# A helical minibinder against a YbhB/YbcL family protein

The starting design was a 65-residue, three-helix minibinder that rested mainly through its first and third helices on a loop-rich surface of the target, a YbhB/YbcL family Raf kinase inhibitor-like protein from Haloarculaceae.

Target sequence: MRRRRLLMTGGAAFFTGISGCARTSGQSAANFNASSPAFSTNSELPTRFTCDGAGVSPPLVVENIPKPTAALAVAVEYDRGVINEPVLWTLWNVPTQNRIPADIPRTATVDSLDGARQGRRPGQPPGYNPPCPPAGKVYEHRFQVHALSEELTLKGGATHDTARDAIGNNVLASSRITVTYTRSAKTTEQE

Starting design: ETEIEREFRAFREFRRRNRNSKAVRRAYLPFSELALAEARASRDPDQRQLYYRLYQLYLRAYRRR

Here is the predicted structure of the unmutated complex.
């Protein structure tokens, strides 16, 4: 039953959970879903989005954004078997729209996304860092989209690590696309 | 759009227009309580989980310096 009045006695507040100790932030039980028109989860990332191609960010489609969402965020990480997975991309304060276009400009602020902001790797411009694993290594890359409860105050140009932490503190729901990318030994030698 | 969804949307718009204001920070408490009440009233487990998470996040925002 919905309540119209905002003011409630503190003693009337009750916690109820369907599954008891359900973990909510990294485990989306809602229909919130992220996908890409350019690739599927559990597939290989197209070279266009890697260091062996144009190196541009891929397009993302987001469905069933929870109604109380204030903004969207994106984080891209990969697993190389160590703690503190490296972060290749952070984008936050994206409007609650169903599409994030490919090839987001490498800028701290993205005007085409209503002033959305991007982080950076130290020594690099803000924005998407394309996957570039060592030759013969198969790293799992995760393209994660987060529904945020509030817009973040973190300014664009912060490090990706700082932005990942700030994003993680405000997550209502998440969805991920998992891909791999393998480079040939010949390509790696040329780098 | 339900009446509750409209109230939360109005709160988001209020926050956007009045960023960093004392009034916004104070409003997180009653809106956290509204989120908890909605979670408890929801028969859908996904909806319950969503609004319980919102309650936690709004309460945290209220407590932030």
């Amino acid at each position: 039953m919905r309540r119209r009045r905002l003011l409630m006695t503190g003693g009337a507040a009750f916690f109820t959970g369907i599954s008891g100790c359900a973990r909510t932030s990294g485990q989306s039980a809602a229909n919130f879903n992220a996908s890409s028109p350019a690739f599927s989860t559990n597939s290989e990332l197209p070279t266009r989005f890697t260091c062996d191609g144009a190196g541009v960010s891929p397009p993302l489609v987001v469905e069933n954004i929870p109604k109380p969402t204030a903004a969207l965020a994106v984080a891209v990480e990969y697993d190389r078997g160590v703690i503190n997975e490296p972060v290749l991309w952070t984008l936050w304060n994206v409007p609650t729209q169903n599409r994030i276009p490919a090839d987001i400009p490498r800028t701290a602020t993205v005007d085409s996304l209503d002033g959305a902001r991007q982080g950076r790797r130290p020594g690099q411009p803000p924005g998407y860092n394309p996957p570039c694993p060592p030759a013969g290594k198969v790293y799992e890359h995760r393209f994660q989209v987060h529904a945020l409860s509030e817009e973040l105050t973190l300014k664009g140009g912060a490090t990706h690590d700082t932005a990942r932490d700030a994003i993680g503190n405000n997550v209502l729901a998440s969805s991920r696309i998992t891909v791999t990318y393998t480079r040939s030994a010949k390509t790696t030698e040329q780098e | 759009e339900t009446e509750i969804e409209r109230e939360f949307r109005a709160f988001r718009e209020f926050r956007r227009r009045n960023r960093n204001s004392k009034a916004v920070r104070r409003a997180y408490l009653p809106f956290s309580e509204l989120a908890l009440a909605e979670a408890r009233a929801s028969r859908d487990p996904d909806q319950r989980q969503l609004y319980y998470r919102l309650y936690q996040l709004y309460l945290r925002a209220y407590r932030r310096r």

The binder's third helix laid Leu50, Tyr51, Leu54 and Leu57 across a nonpolar patch formed by target Pro66, Pro68 and Leu172. Around it, binder Arg12, Arg15, Arg53 and Arg60 hydrogen-bonded to the target backbone, while Arg16, Arg19 and Arg64 formed salt bridges with an acidic stretch at target Glu150 and Glu151.

All complexes were modelled, and the binding outcomes drawn from them are predictions, not measurements. Each step changed binder residues in the reference, meaning the best design up to that point, and was compared with it.

## 1. Positions 15, 38 and 53

Lysine in place of Arg15, arginine in place of Glu38 and leucine in place of Arg53 made predicted affinity far lower. The variant could not be placed reliably on the target. Arg15 had hydrogen-bonded to the backbone of target Ser149, and Arg53 to that of Val171, while Glu38 in the second helix had no consistent partner. A leucine side chain cannot donate such a bond, a plausible cost, though the substitutions were not separated.

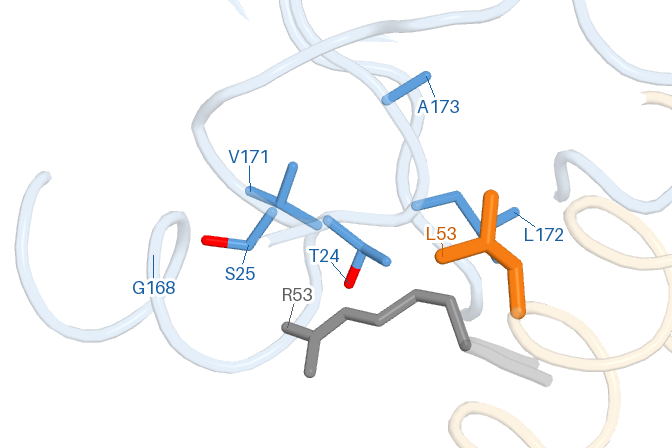
Leucine (orange) in place of Arg53 (gray), laid onto the reference pose, with target residues including Val171 and Leu172 in blue. The close-ups each come from a single predicted structure, whose polar contacts are dashed; the text follows the consensus of the predictions, so the two can differ.

## 2. Position 50

Glutamine in place of Leu50 was predicted to weaken binding. The leucine had lain against target Pro66, Pro68 and Leu172, whereas glutamine kept only Pro66. The binder shifted, and the salt bridge to target Glu150 passed from Arg64 to Arg15. A polar amide probably suited this nonpolar patch less well than a hydrocarbon side chain.

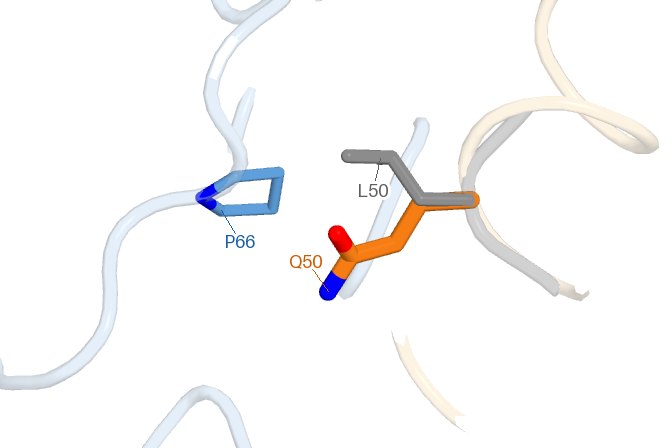
Glutamine in place of Leu50 beside target Pro66, with the reference laid onto the new pose.

## 3. Positions 31, 41 and 57

With methionine in place of Phe31, threonine in place of Ala41 and phenylalanine in place of Leu57, the design was predicted to bind far worse. No dependable complex emerged. Only Leu57 had been a regular part of the interface, against target Ser149, Asn170 and Leu172. An aromatic ring may have been too bulky there, or the second-helix substitutions may have disturbed the binder's fold.

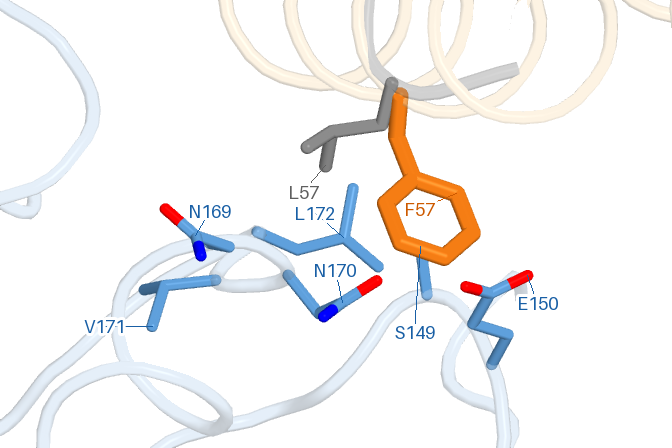
Phenylalanine in place of Leu57, overlaid on the reference pose near target Ser149, Asn170 and Leu172.

## 4. Positions 36, 37 and 57

The modelled interface deteriorated sharply with valine in place of Leu36, tyrosine in place of Ala37 and histidine in place of Leu57. The binder's position became uncertain. Histidine brought a polar ring to the spot where leucine had met target Leu172, possibly a poor match. Leu36 and Ala37 had no lasting target contacts, but their replacements could have unsettled the second helix.

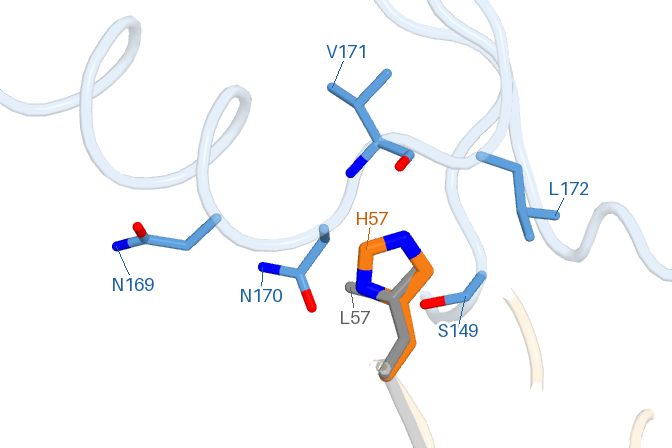
Histidine in place of Leu57, overlaid on the reference pose near target Ser149, Asn170 and Leu172.

## 5. Positions 3, 53 and 57

Leucine in place of Glu3, alanine in place of Arg53 and isoleucine in place of Leu57 were predicted to weaken binding greatly, leaving no well-defined pose. Alanine could neither reproduce the arginine's bond to target Val171 nor reach as far along Leu172. That loss is a reasonable suspect, although unproven, since Glu3 in the first helix had no regular partner and isoleucine kept position 57 nonpolar.

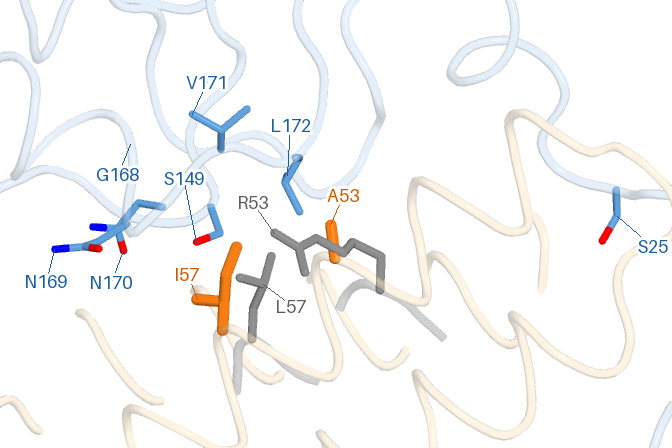
Isoleucine in place of Leu57 and alanine in place of Arg53, with target Ser149, Asn170, Val171 and Leu172.

## 6. Positions 36, 50 and 64

This step put isoleucine in place of Leu36, phenylalanine in place of Leu50 and leucine in place of Arg64, and predicted affinity was much lower. The complex was too uncertain to read. Phenylalanine may have crowded target Pro66 and Pro68, and leucine in the binder's tail could not keep the salt bridge to target Glu150. Any effect of position 36 was presumably indirect.

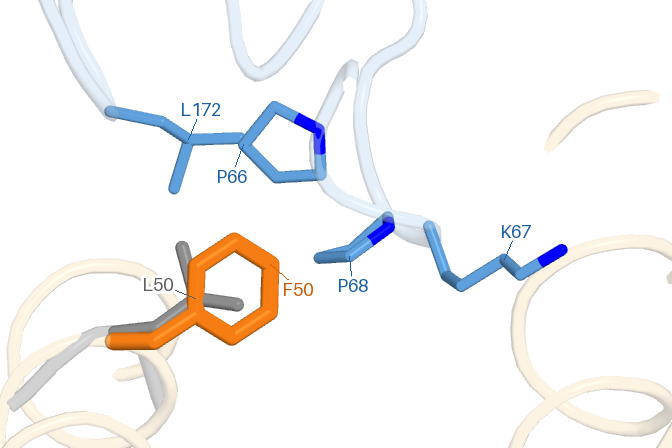
Phenylalanine in place of Leu50, set on the reference pose beside target Pro66, Pro68 and Leu172.

## 7. Positions 48, 52 and 53

A variant with leucine in place of Arg48, glutamate in place of Tyr52 and glutamate in place of Arg53 was predicted to bind far more weakly. It had no trustworthy placement. Of these third-helix residues, Arg48 had only grazed target Gly17 and Ile18, and Tyr52 had no settled contact. Glutamate could not donate the bond Arg53 had made to target Val171, and the overall loss of positive charge may also have hurt near an acidic surface.

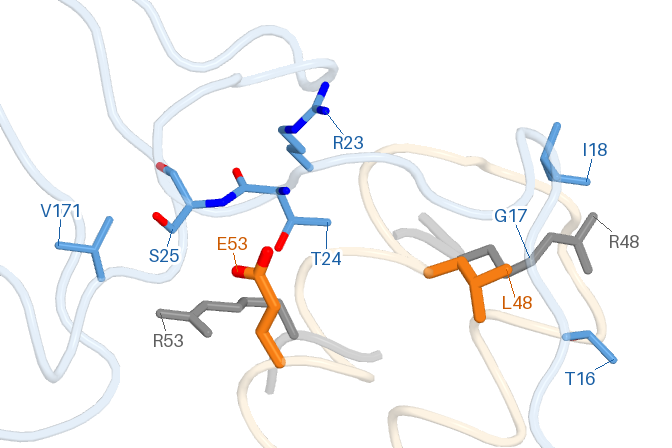
Glutamate in place of Arg53 and leucine in place of Arg48, set on the reference pose with target Gly17, Ile18 and Val171.

## 8. Positions 3, 15 and 49

Predicted affinity was far lower with aspartate in place of Glu3, asparagine in place of Arg15 and tyrosine in place of Gln49. No clear binding arrangement remained. Glu3 had lain outside the regular interface, Arg15 had bonded to target Ser149, and Gln49 in the third helix had brushed target Ala22 and Arg23. These contacts did not single out a cause.

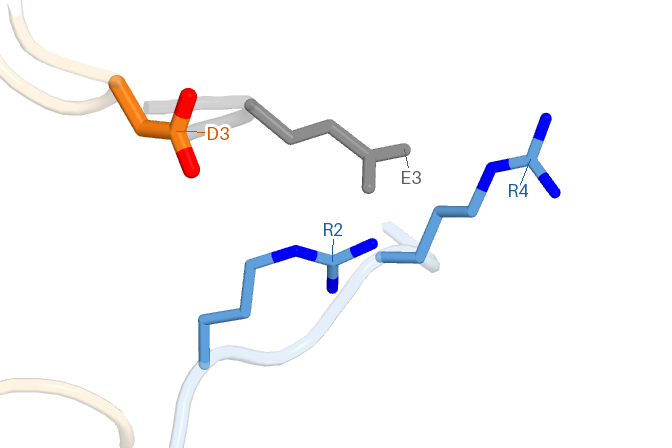
Aspartate in place of Glu3, overlaid on the reference pose with target Arg2 and Arg4.

## 9. Positions 31, 37 and 53

Arginine in place of Phe31, leucine in place of Ala37 and lysine in place of Arg53 made the modelled interface deteriorate severely, and the pose became unreliable. Lysine kept the charge but lacked arginine's reach and flat guanidinium group, which may matter for bonding to target Val171. The second-helix positions had no persistent target partners, though changing them could equally have harmed the fold.

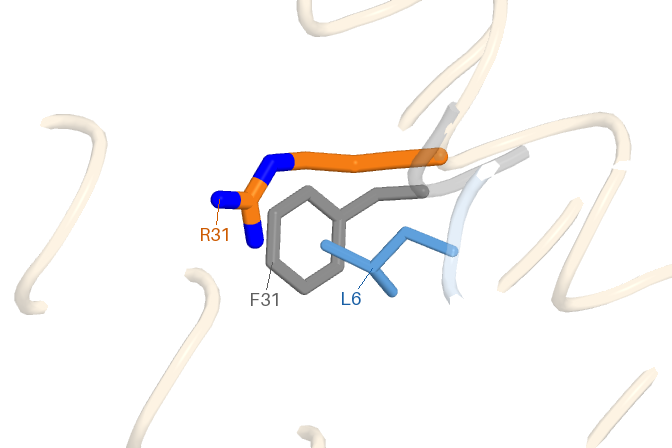
Arginine in place of Phe31, overlaid on the reference pose with target Leu6.

## 10. Positions 15, 19 and 52

With alanine in place of Arg15, asparagine in place of Arg19 and serine in place of Tyr52, the binder was predicted to bind much worse. Its placement was unresolved. Alanine could not make the side-chain bond to target Ser149, and asparagine, in the loop after the first helix, could not form a salt bridge with target Glu151. Either loss might have contributed, as might an indirect effect of removing the Tyr52 ring.

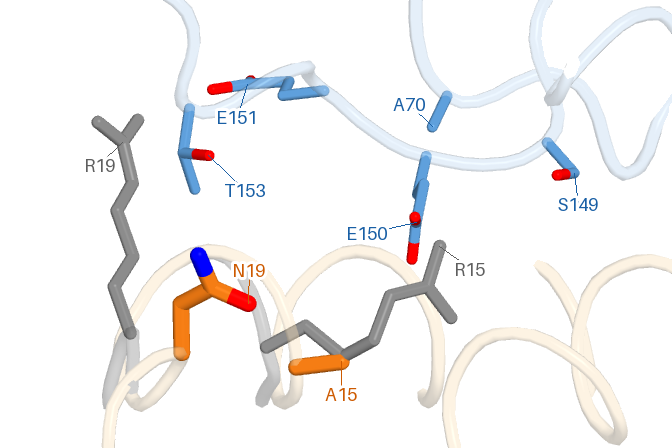
Asparagine in place of Arg19 and alanine in place of Arg15, set on the reference pose near target Ser149, Glu150 and Glu151.

## 11. Positions 31, 38 and 58

Valine in place of Phe31, lysine in place of Glu38 and alanine in place of Tyr58 gave a far lower predicted affinity, so the starting design was still the reference. No convincing complex formed, which the contacts did not explain: only Tyr58, in the third helix, had even skimmed the target, at Ser149. Removing the aromatic side chains may have loosened the binder's own packing.

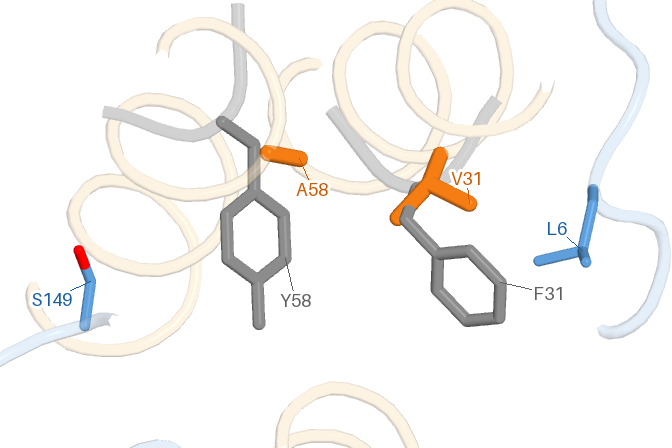
Valine in place of Phe31 and alanine in place of Tyr58, set on the reference pose with target Leu6 and Ser149.

## 12. Position 12

Isoleucine in place of Arg12 was predicted to strengthen binding greatly, and this design became the reference. From the first helix, arginine had hydrogen-bonded to the backbone of target Lys67 and Thr69 while resting against Pro68 and Ala70. Isoleucine gave up those bonds but kept the nonpolar contacts, and the binder shifted so that its Phe8 also met target Pro68. A compact hydrocarbon probably covered this surface at less cost than arginine, which is flexible and expensive to strip of water.

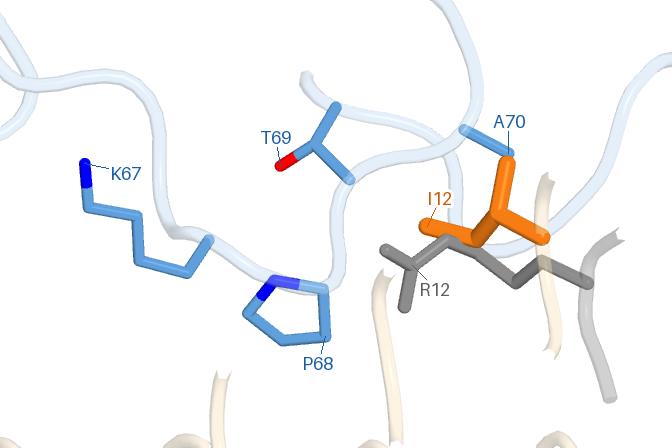
Isoleucine in place of Arg12, with target Lys67, Pro68, Thr69 and Ala70.

## 13. Position 49

With tyrosine in place of Gln49, predicted affinity was much lower, and the substitution was dropped. In the new reference, glutamine had leaned against target Arg23, but the variant had no reliable pose. The rigid ring may have been too large for this edge of the interface. Its effect alone suggests that it could also have contributed in step 8.

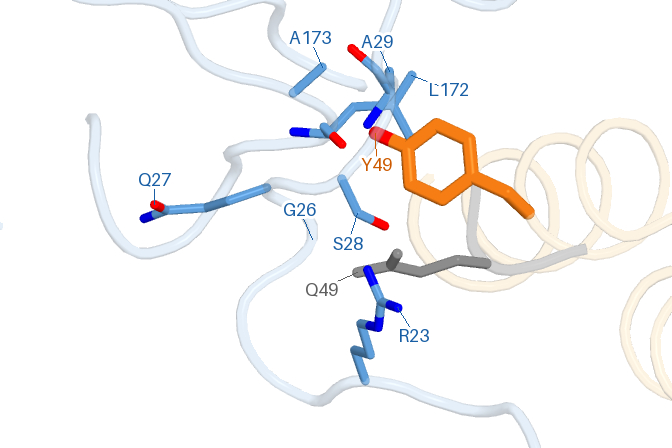
Tyrosine in place of Gln49, overlaid on the reference pose with target Arg23, Ser28, Ala29 and Leu172.

## 14. Positions 50, 57 and 61

The modelled interface improved with valine in place of Leu50, isoleucine in place of Leu57 and lysine in place of Ala61, and all three were carried forward. Val50 stayed against target Pro66 and Pro68, and Ile57 against Ser149 and Asn170, though both lost Leu172. Near the end of the third helix, alanine had scarcely reached target Glu150, whereas lysine lay along it and hydrogen-bonded to Asn170.

As the binder shifted, its Arg15 took over the salt bridge to target Glu150 from Arg64, and its Arg16 and Tyr28 settled against target Glu151 and Glu150, respectively. Closer engagement of the acidic stretch may explain the gain, but no substitution can be credited alone.

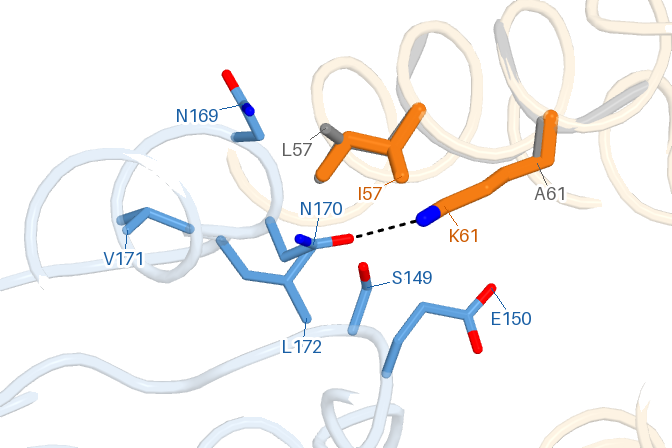
Isoleucine in place of Leu57 and lysine in place of Ala61 near target Ser149, Glu150 and Asn170, with the previous binder laid onto the new pose.

## 15. Positions 8, 44 and 51

Given leucine in place of Phe8, serine in place of Asp44 and phenylalanine in place of Tyr51, the design was predicted to bind more weakly, and the reference was unchanged. Positions 8 and 51 both still met target Pro68. Loop residue 44 exchanged a faint contact with target Asn31 for faint ones with Gly26, Ser28 and Ala29. In the shifted pose, binder Gln47 reached target Ser28, but Arg16 lost its packing against target Glu151 and Asp46 left target Ala30. Those losses may have outweighed the gain.

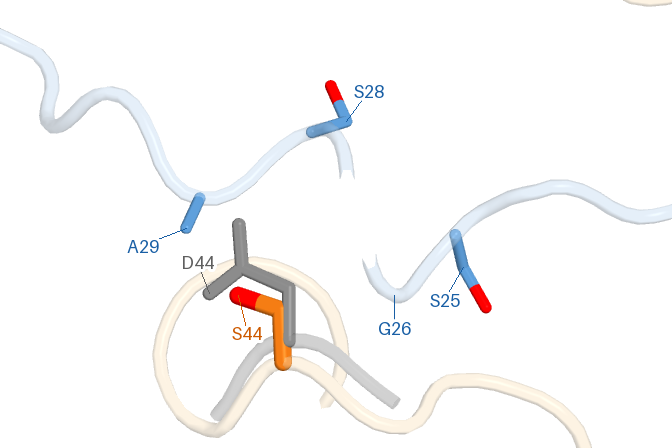
Serine in place of Asp44 near target Gly26, Ser28 and Ala29, with the reference laid onto the new pose.

## 16. Positions 7, 15 and 26

Lysine in place of Glu7, valine in place of Arg15 and glutamate in place of Arg26 produced a design predicted to bind more tightly, which became the reference. Positions 7 and 26, in the first and second helices, had no regular target partner before or after. Valine gave up the arginine's bond to target Ser149 and salt bridge to Glu150, and only brushed the latter.

The pose moved, with binder Lys61 gaining a salt bridge to target Glu150 and Arg19 meeting target Thr153, while Tyr28 lost its packing against Glu150 but kept its hydrogen bond. Lys61 may have compensated for Arg15, though the substitutions' separate effects are unknown.

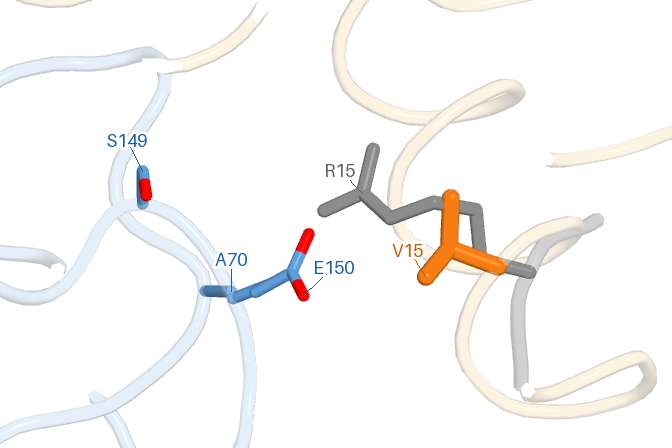
Valine in place of Arg15, with target Ala70, Ser149 and Glu150.

## The final design

The best design came from step 16 and was predicted to bind far better than the start, with a confidently modelled interface. It carried Lys7, Ile12, Val15, Glu26, Val50, Ile57 and Lys61.

Final design: ETEIERKFRAFIEFVRRNRNSKAVREAYLPFSELALAEARASRDPDQRQVYYRLYQIYLRKYRRR

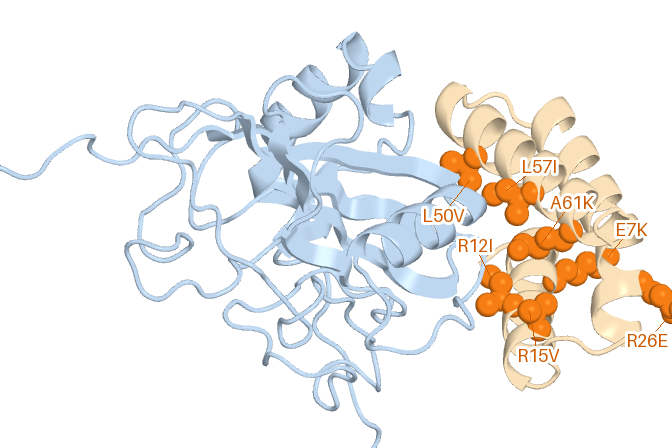
The whole final complex, with the target pale blue, the binder pale orange and side chains that differ from the start as orange spheres.

## What the target wants from a binder

The predictions favored nonpolar cover for target Pro66, Pro68, Ala70 and Leu172, supplied by binder Ile12, Val50, Tyr51 and Leu54. Isoleucine at 12 was the only gain traced to a single substitution. Aliphatic side chains suited positions 50 and 57. Glutamine at 50 lowered predicted affinity, and rings at either position appeared only in unfavorable combinations.

Around that patch, the favored designs kept arginines at 53 and 60 to hydrogen-bond to the backbone of target Val171 and Asn169. Every variant lacking Arg53 was predicted to bind far worse, although each carried other substitutions. The acidic stretch was best met by long, positive side chains, with binder Arg16 and Arg19 at target Glu151 and binder Lys61 at Glu150, alongside a hydrogen bond from Tyr28. In that setting, Arg15 was dispensable.

The predictions argued against tyrosine at 49. Less directly, they also favored leaving binder Phe31, Leu36, Ala37, Tyr52 and Tyr58 alone, since these residues may support the fold despite having little contact with the target.